Substitutions in a minibinder against a TetR family regulator

The target was a TetR family transcriptional regulator from Cryptosporangium.

Target sequence: MPHVDIAQRRRDEIVRASLEIFAERGYHATGIADIASALNIGHGTFYRYFRNKRDIVSHVLVHVLERLNDTIRDENPGSADTLEECLAQFVRVGEKLFAVFTEEPALGRFFFAEALGVDRDFTRALTAGLNTFGGVTQSYLVNGVAKGFLRDDLDVGVTARAINGMILAAAIDAFDGKDPDVVRTRWLTSAPDLILRGIRA

Starting minibinder: MEEIEEDVLEAAEDDDERASAINTFFFFRFLKNFYKELSKDDDDDEDEAMEEAVDILERRKRSPKLVAALRKLARRRRRRRDS

Modelled complex:
């Protein structure tokens, strides 16, 4: 790897380690010394990259969201022209999300269990950003309403939030130590069909 | 202000690039809103949040045409504020 930015690589290593530690122990129970020890680096080395614990947790959140966004980057919310295409898209997105949470469980543990509990300012900022997650799901619904395969009396905002609530429930099932293949199969069999029977024209 | 962001998405040339741009734009909006609220209530907070969001996206090297357009938009907003 000839021209890898060593500072960026070290930054990424600290972010990934911090994600694992925050996910396992909790943000408030984790000190900078714990992170530095896990990486076998000094406190001074840590502070060359991040100002404080709050700075690193912001970068951990960005990393988690980047991983989730990359998972669906090729999915176009406007591409489905029929209910069948929309169902296939929901299942495909769900499978991609289950795969990333199964392969990297710390992502879901941090995002769903720790991120909102960091502090009041961080919670406010995260909540402001999370409004765009409602927007992602909503854009799929808006497409289907505009094309006529979803019912036109749909409250797309409430429905998008309800769908995201199902995603949260699936993530909680995945964290409980249940068999991931069984959890995936049950959720991907049940949730898309339930959703579409409620929203179809 | 934010309504001119729609012109940026028109830069996409094919369906794969368009899907990537749409999803990158959602991530941009998350980053902008997150950093704006995190950096408090200052008149410059939105411009600073846009620049931070664009900086993060540039490091990812994803959707470079969209990121370049967002950078240009941020510079136009700064020039208007200064005039």

Every structure and every effect on binding described here was computed, not measured.

Round 1 made F26H and F27L in the binder's second helix. Phe26 had rested on the target's Gly135 and Val136, and Phe27 on Leu65, Glu66 and Asn69. The variant was predicted to bind more weakly than the starting design, which remained the reference. His26 kept only Val136 and Leu27 only Glu66. The smaller side chains probably covered less of these target helices, though their effects could not be separated.

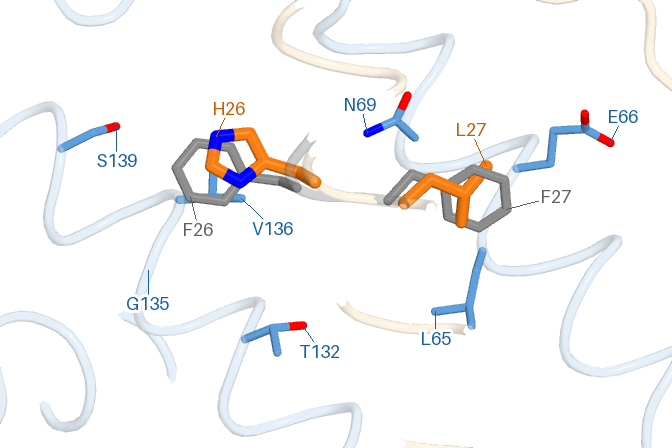
F26H and F27L near target Leu65, Glu66, Asn69, Gly135 and Val136, with old side chains gray, new ones orange and target residues blue. Each close-up shows one of several predicted models, with close polar atoms joined by dashes; the text follows the consensus of the predictions, so the two can differ.

Round 2 tried D44Y, at a binder loop position with no steady target contact. The ranking was essentially unchanged and the reference stayed. The tyrosine found no partner either.

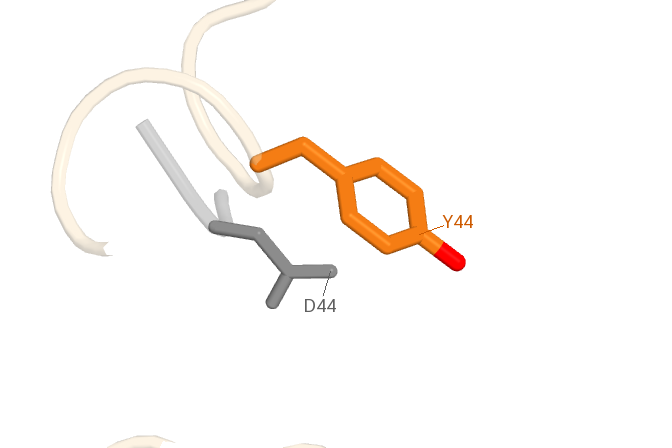
D44Y, with no target residue close enough to draw.

Round 3 combined A19N, K40Y and R60A. Ala19 had touched the target's loop residues Asp74 and Asn76, and Lys40 sat near the like-charged target Arg124. Arg60, in the binder's third helix, formed salt bridges with target Glu66 and Asp70. This design scored far below the reference and had no reliable docked model. Losing those salt bridges was one plausible cause.

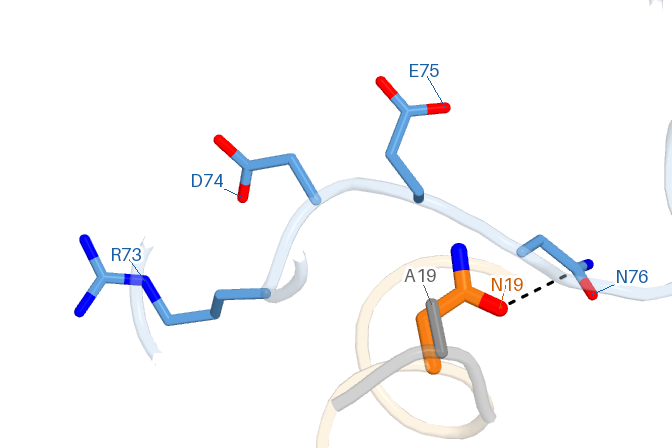
A19N beside target Arg73, Asp74, Glu75 and Asn76.

In round 4 the substitutions were F34Q, R60K and R62W. Phe34 had nestled among the target's Ser58, Leu61, Phe122, Ala125 and Leu126, while Arg60 and the loop residue Arg62 both paired with target Asp70. Predicted binding was much weaker, and the binder could not be placed with confidence. A polar amide would suit Phe34's largely hydrophobic site poorly, but tryptophan also removed a charge.

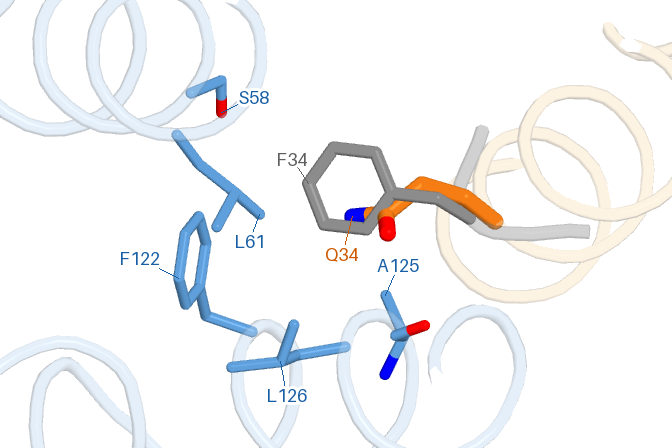
F34Q among target Ser58, Leu61, Phe122, Ala125 and Leu126, with the variant overlaid on the earlier pose.

Round 5 brought together F27L, I56E and R60E. Phe27 had lain across target Leu65, Glu66 and Asn69, Ile56 grazed Val62, and Arg60 bridged Glu66 and Asp70. The variant ranked far lower, with no dependable pose. Glu60 would face the target's carboxylates with a like charge, which may have compounded the loss of the aromatic ring.

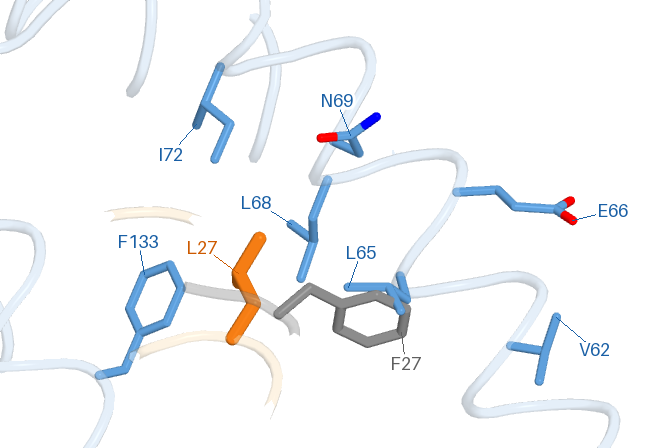
F27L with target Val62, Leu65, Glu66, Asn69 and nearby residues.

Round 6 introduced N23M, L38P and R60N. Asn23 had hydrogen-bonded to the target backbone at Ile72, Arg73 and Glu75, Leu38 leaned on target Phe122 and Ala125, and Arg60 held its salt bridges. The design was predicted to bind far more weakly, and its placement was uncertain. Any of the three might have been responsible: methionine lacks the hydrogen-bonding amide, proline disrupts helices, and asparagine is uncharged.

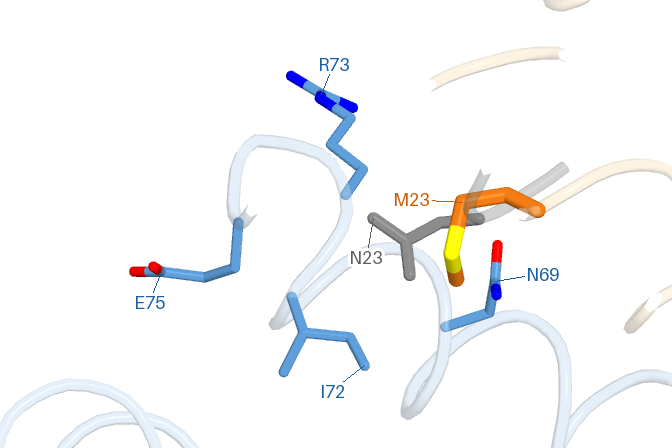
N23M near target Asn69, Ile72, Arg73 and Glu75, with the variant overlaid on the earlier pose.

Round 7 made F30M alone. Phe30 had sat against the target's Leu65, Leu126, Gly129 and Leu130. The variant fell far below the reference and gave no trustworthy complex. Since methionine is also hydrophobic, this site apparently needed more, probably a broad, rigid ring to fill the space over the target's glycine.

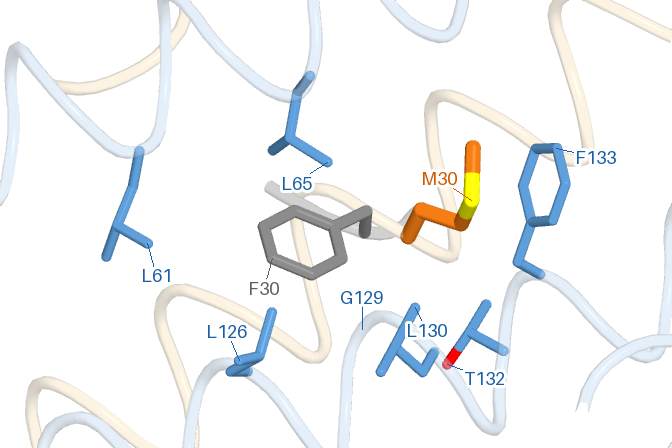
F30M among target Leu65, Leu126, Gly129, Leu130 and their neighbors.

Round 8 tested N23E, E37V and L38F. Asn23 had gripped the target's loop backbone, Glu37 formed a salt bridge with target Arg124, and Leu38 touched Phe122 and Ala125. The result ranked lower. The binder shifted, with Phe38 reaching the target's Tyr27 and Phe110 and Val37 lying on Asp121 and Ala125. Glu23 bonded only to target Asn69, and binder residues 19 and 20 let go of the loop. The new packing apparently did not repay the lost polar anchors.

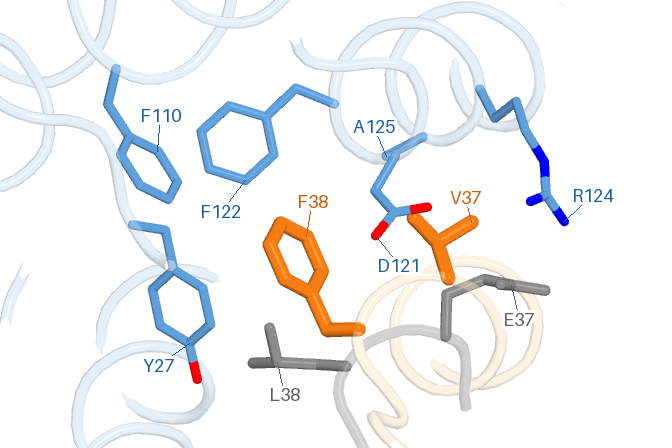
L38F and E37V near target Tyr27, Phe110, Phe122, Arg124 and Ala125, with the old binder overlaid on the variant's pose.

Round 9 applied T24L to a threonine that only brushed the target's Asn69. Binding was predicted to be weaker. Leucine made no steady contact, and despite gains elsewhere, the binder's Ala19, Ser20 and Asn23 each lost an interaction. A hydrophobic side chain may have been a poor match for this polar edge.

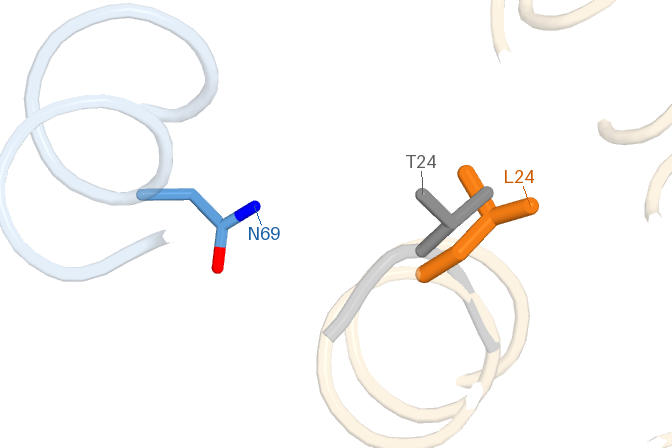
T24L beside target Asn69.

Round 10 made S63E in a binder loop, where the serine had no lasting target contact. It scored above the reference and replaced it. The glutamate had no steady partner either. Binder Ala19 gained a contact with target Glu75 and binder Arg62 stopped leaning on target Arg73, but these small changes did not explain the improvement.

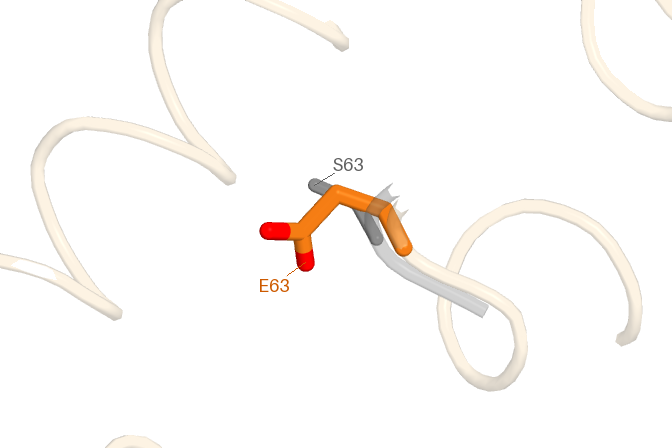
S63E, with no target residue close enough to draw.

Round 11 tried A19R, where alanine lay against the target's Asp74, Glu75 and Asn76. This ranked lower than the reference. Arginine kept those contacts and added a hydrogen bond to the Asp74 backbone, but the binder's Asn23 traded its bonds with the loop for bonds with target Asn69. The larger residue probably disturbed the close fit that Asn23 needed.

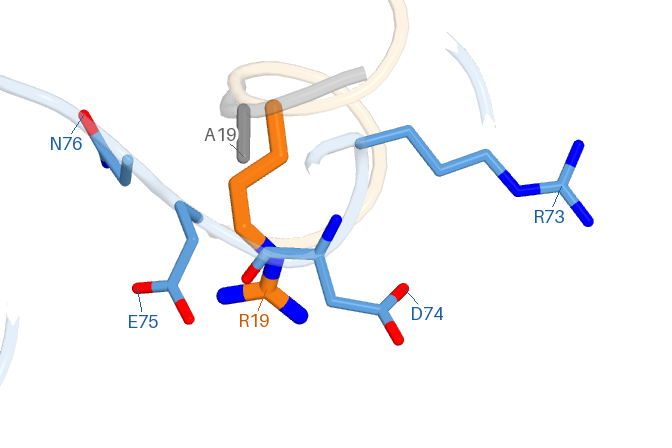
A19R beside target Arg73, Asp74, Glu75 and Asn76.

Round 12 combined E37I, R59P and R60Y. Glu37 had paired with target Arg124, Arg59 skimmed Gln8, and Arg60 engaged Glu66, Asn69 and Asp70. The design scored far below the reference, with no convincing docking. Removing salt bridges on both target helices while putting proline into a binder helix offered several possible causes.

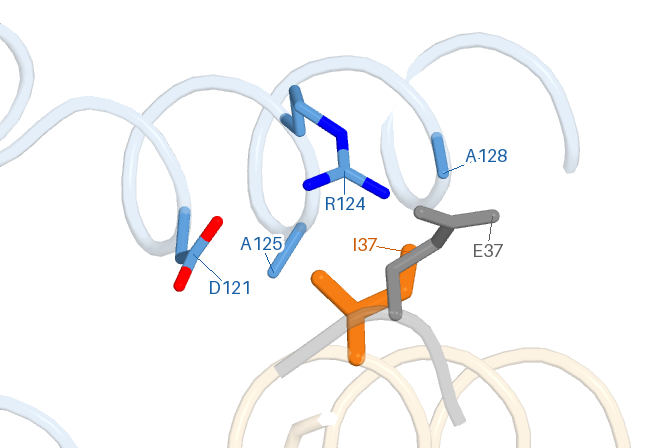
E37I near target Asp121, Arg124, Ala125 and Ala128.

In round 13 came S20A and E52R. Ser20 had hydrogen-bonded to target Arg73 through both backbone and side chain, and Glu52, in the third helix, had no steady target partner. The pair was predicted to bind more tightly and became the reference. Ala20 kept the backbone bond, Arg52 stayed clear of the target, and binder Phe26 gained target Ser139. The serine hydroxyl was evidently dispensable. Alanine may have steadied the helix, but neither substitution was tested alone.

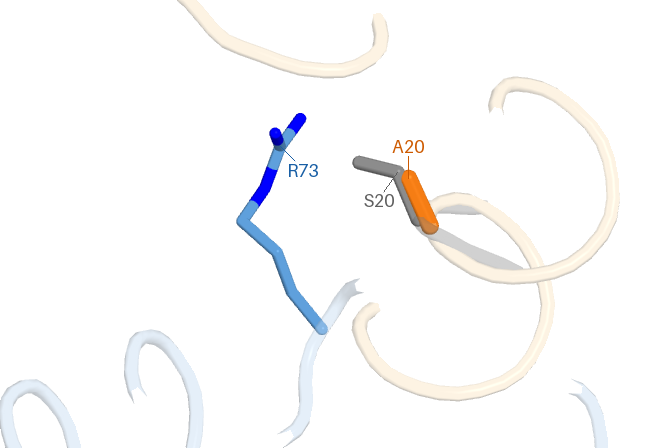
S20A beside target Arg73.

Round 14 paired A19V with R60Q. Ala19 had touched target Asp74, Glu75 and Asn76, and Arg60 lay on Glu66 and bridged to Asp70. The ranking dropped sharply. Val19 kept only Asn76, Gln60 hardly reached Glu66, and binder residues 20, 22 and 23 lost contacts with the target loop and its adjoining Ile72. Extra bulk at 19 and lost charge at 60 could both have contributed.

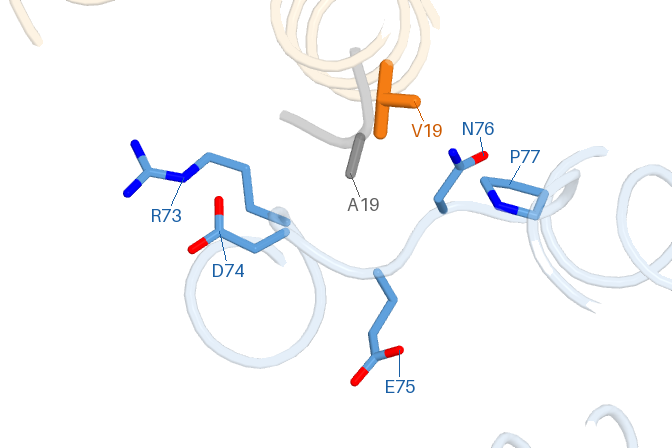
A19V beside the target loop from Arg73 to Pro77.

Round 15 made A20N, F26D and E37Y. Ala20 had shared a backbone hydrogen bond with target Arg73, Phe26 covered Gly135, Val136 and Ser139, and Glu37 paired with Arg124. Much weaker binding was predicted, and no pose was reliable. A carboxylate on a largely nonpolar patch was a likely liability, as was the missing salt bridge.

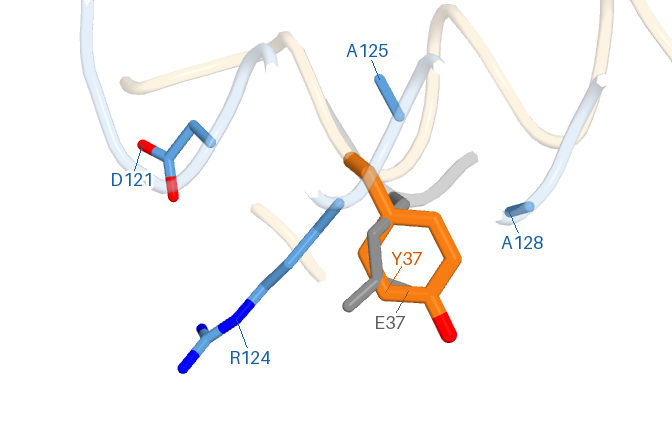
E37Y near target Asp121, Arg124, Ala125 and Ala128.

Round 16 introduced T24D, F26Y and R62K. Thr24 had grazed target Asn69, and Phe26 covered Gly135, Val136 and Ser139. Arg62 bridged to target Asp70 but sat near the like-charged Arg73. The variant ranked higher and was carried forward as the reference. Asp24 formed a hydrogen bond with target Asn69 and a salt bridge with Arg73, and Tyr26 preserved the ring's packing. Lys62 paired with both Glu66 and Asp70 and was no longer close to Arg73. Better charge matching was the likely reason, though the credit could not be divided.

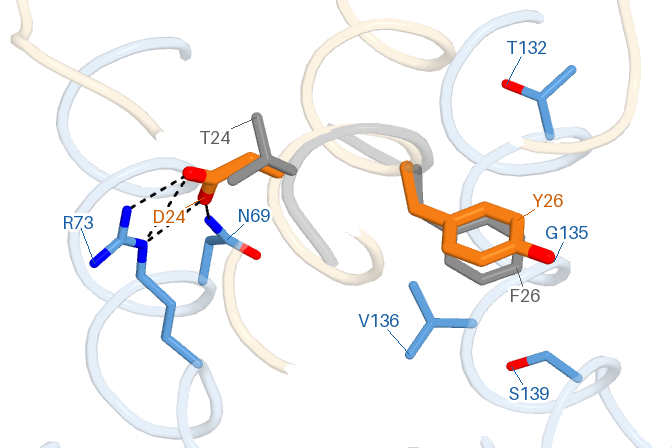
F26Y and T24D with target Asn69, Arg73, Thr132, Gly135, Val136 and Ser139.

Round 17 tested N33E, R59G and R60K. Asn33 had hydrogen-bonded to target Thr132, Arg59 barely reached Gln8, and Arg60 now bridged Asp12 and Glu66. The design scored level with the reference, which was retained. Glu33 lost the hydrogen bond but rested on Ala128 and Thr132, Gly59 made no steady contact, and Lys60 kept the Glu66 salt bridge. Lysine could apparently serve at 60, which suggested that round 4 had suffered mainly from its other substitutions.

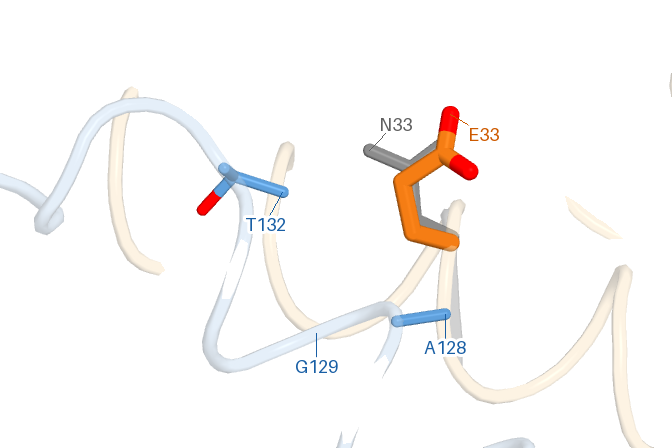
N33E near target Ala128, Gly129 and Thr132.

Round 18 made E13D, R29M and Y35F. Glu13 lay in a loop without steady target contact, Arg29 brushed target Thr132, and Tyr35 rested on Val62. Predicted binding hardly changed, so the reference stood. Asp13 and Met29 behaved like their predecessors, and Phe35 touched Val62 more lightly. These positions seemed peripheral enough to tolerate the changes.

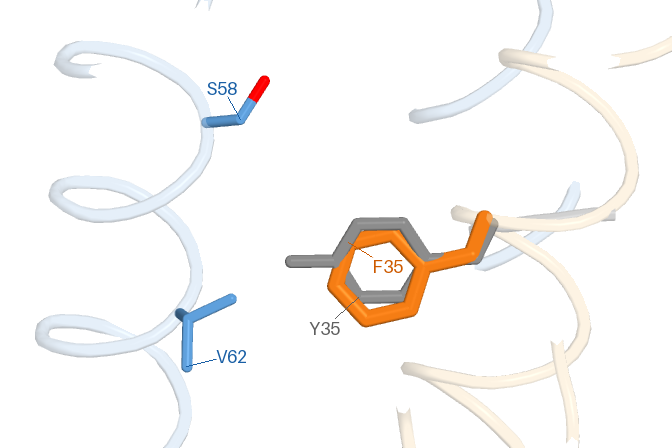
Y35F beside target Ser58 and Val62.

The best design was the one from round 16, carrying S20A, T24D, F26Y, E52R, R62K and S63E. It ranked far above the starting design, and its interface was modelled with confidence.

Final sequence: MEEIEEDVLEAAEDDDERAAAINDFYFFRFLKNFYKELSKDDDDDEDEAMERAVDILERRKKEPKLVAALRKLARRRRRRRDS

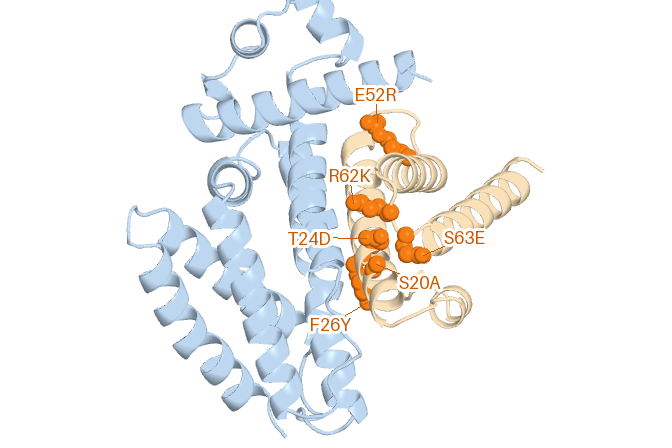
The whole final complex, with the target pale blue, the binder pale orange and side chains that differ from the start as orange spheres.

For this target, the predictions favored a binder helix with aromatic residues at 26, 27, 30 and 34, laid between the target helices bearing Leu61 and Leu65 on one side and Phe122 through Val136 on the other. The evidence was clearest for Phe30, where even methionine was costly. Phenylalanine or tyrosine suited 26, and Leu31 and Leu38 extended the hydrophobic face. At the target's Arg73 to Pro77 loop, the models preferred small residues at binder positions 19 and 20, with Asn23 bonding to the loop backbone.

Around that core, the predictions favored complementary charges: Asp24 facing target Arg73, Glu37 facing Arg124, and basic residues at 60 and 62 facing Glu66 and Asp70. Most of these preferences were inferred from combined substitutions, and the benefit of Glu63 remained unexplained. The changes to avoid, by the same predictions, were shrinking the core aromatics or making them strongly polar, adding bulk at 19, putting leucine at 24, and removing the positive charge at 60.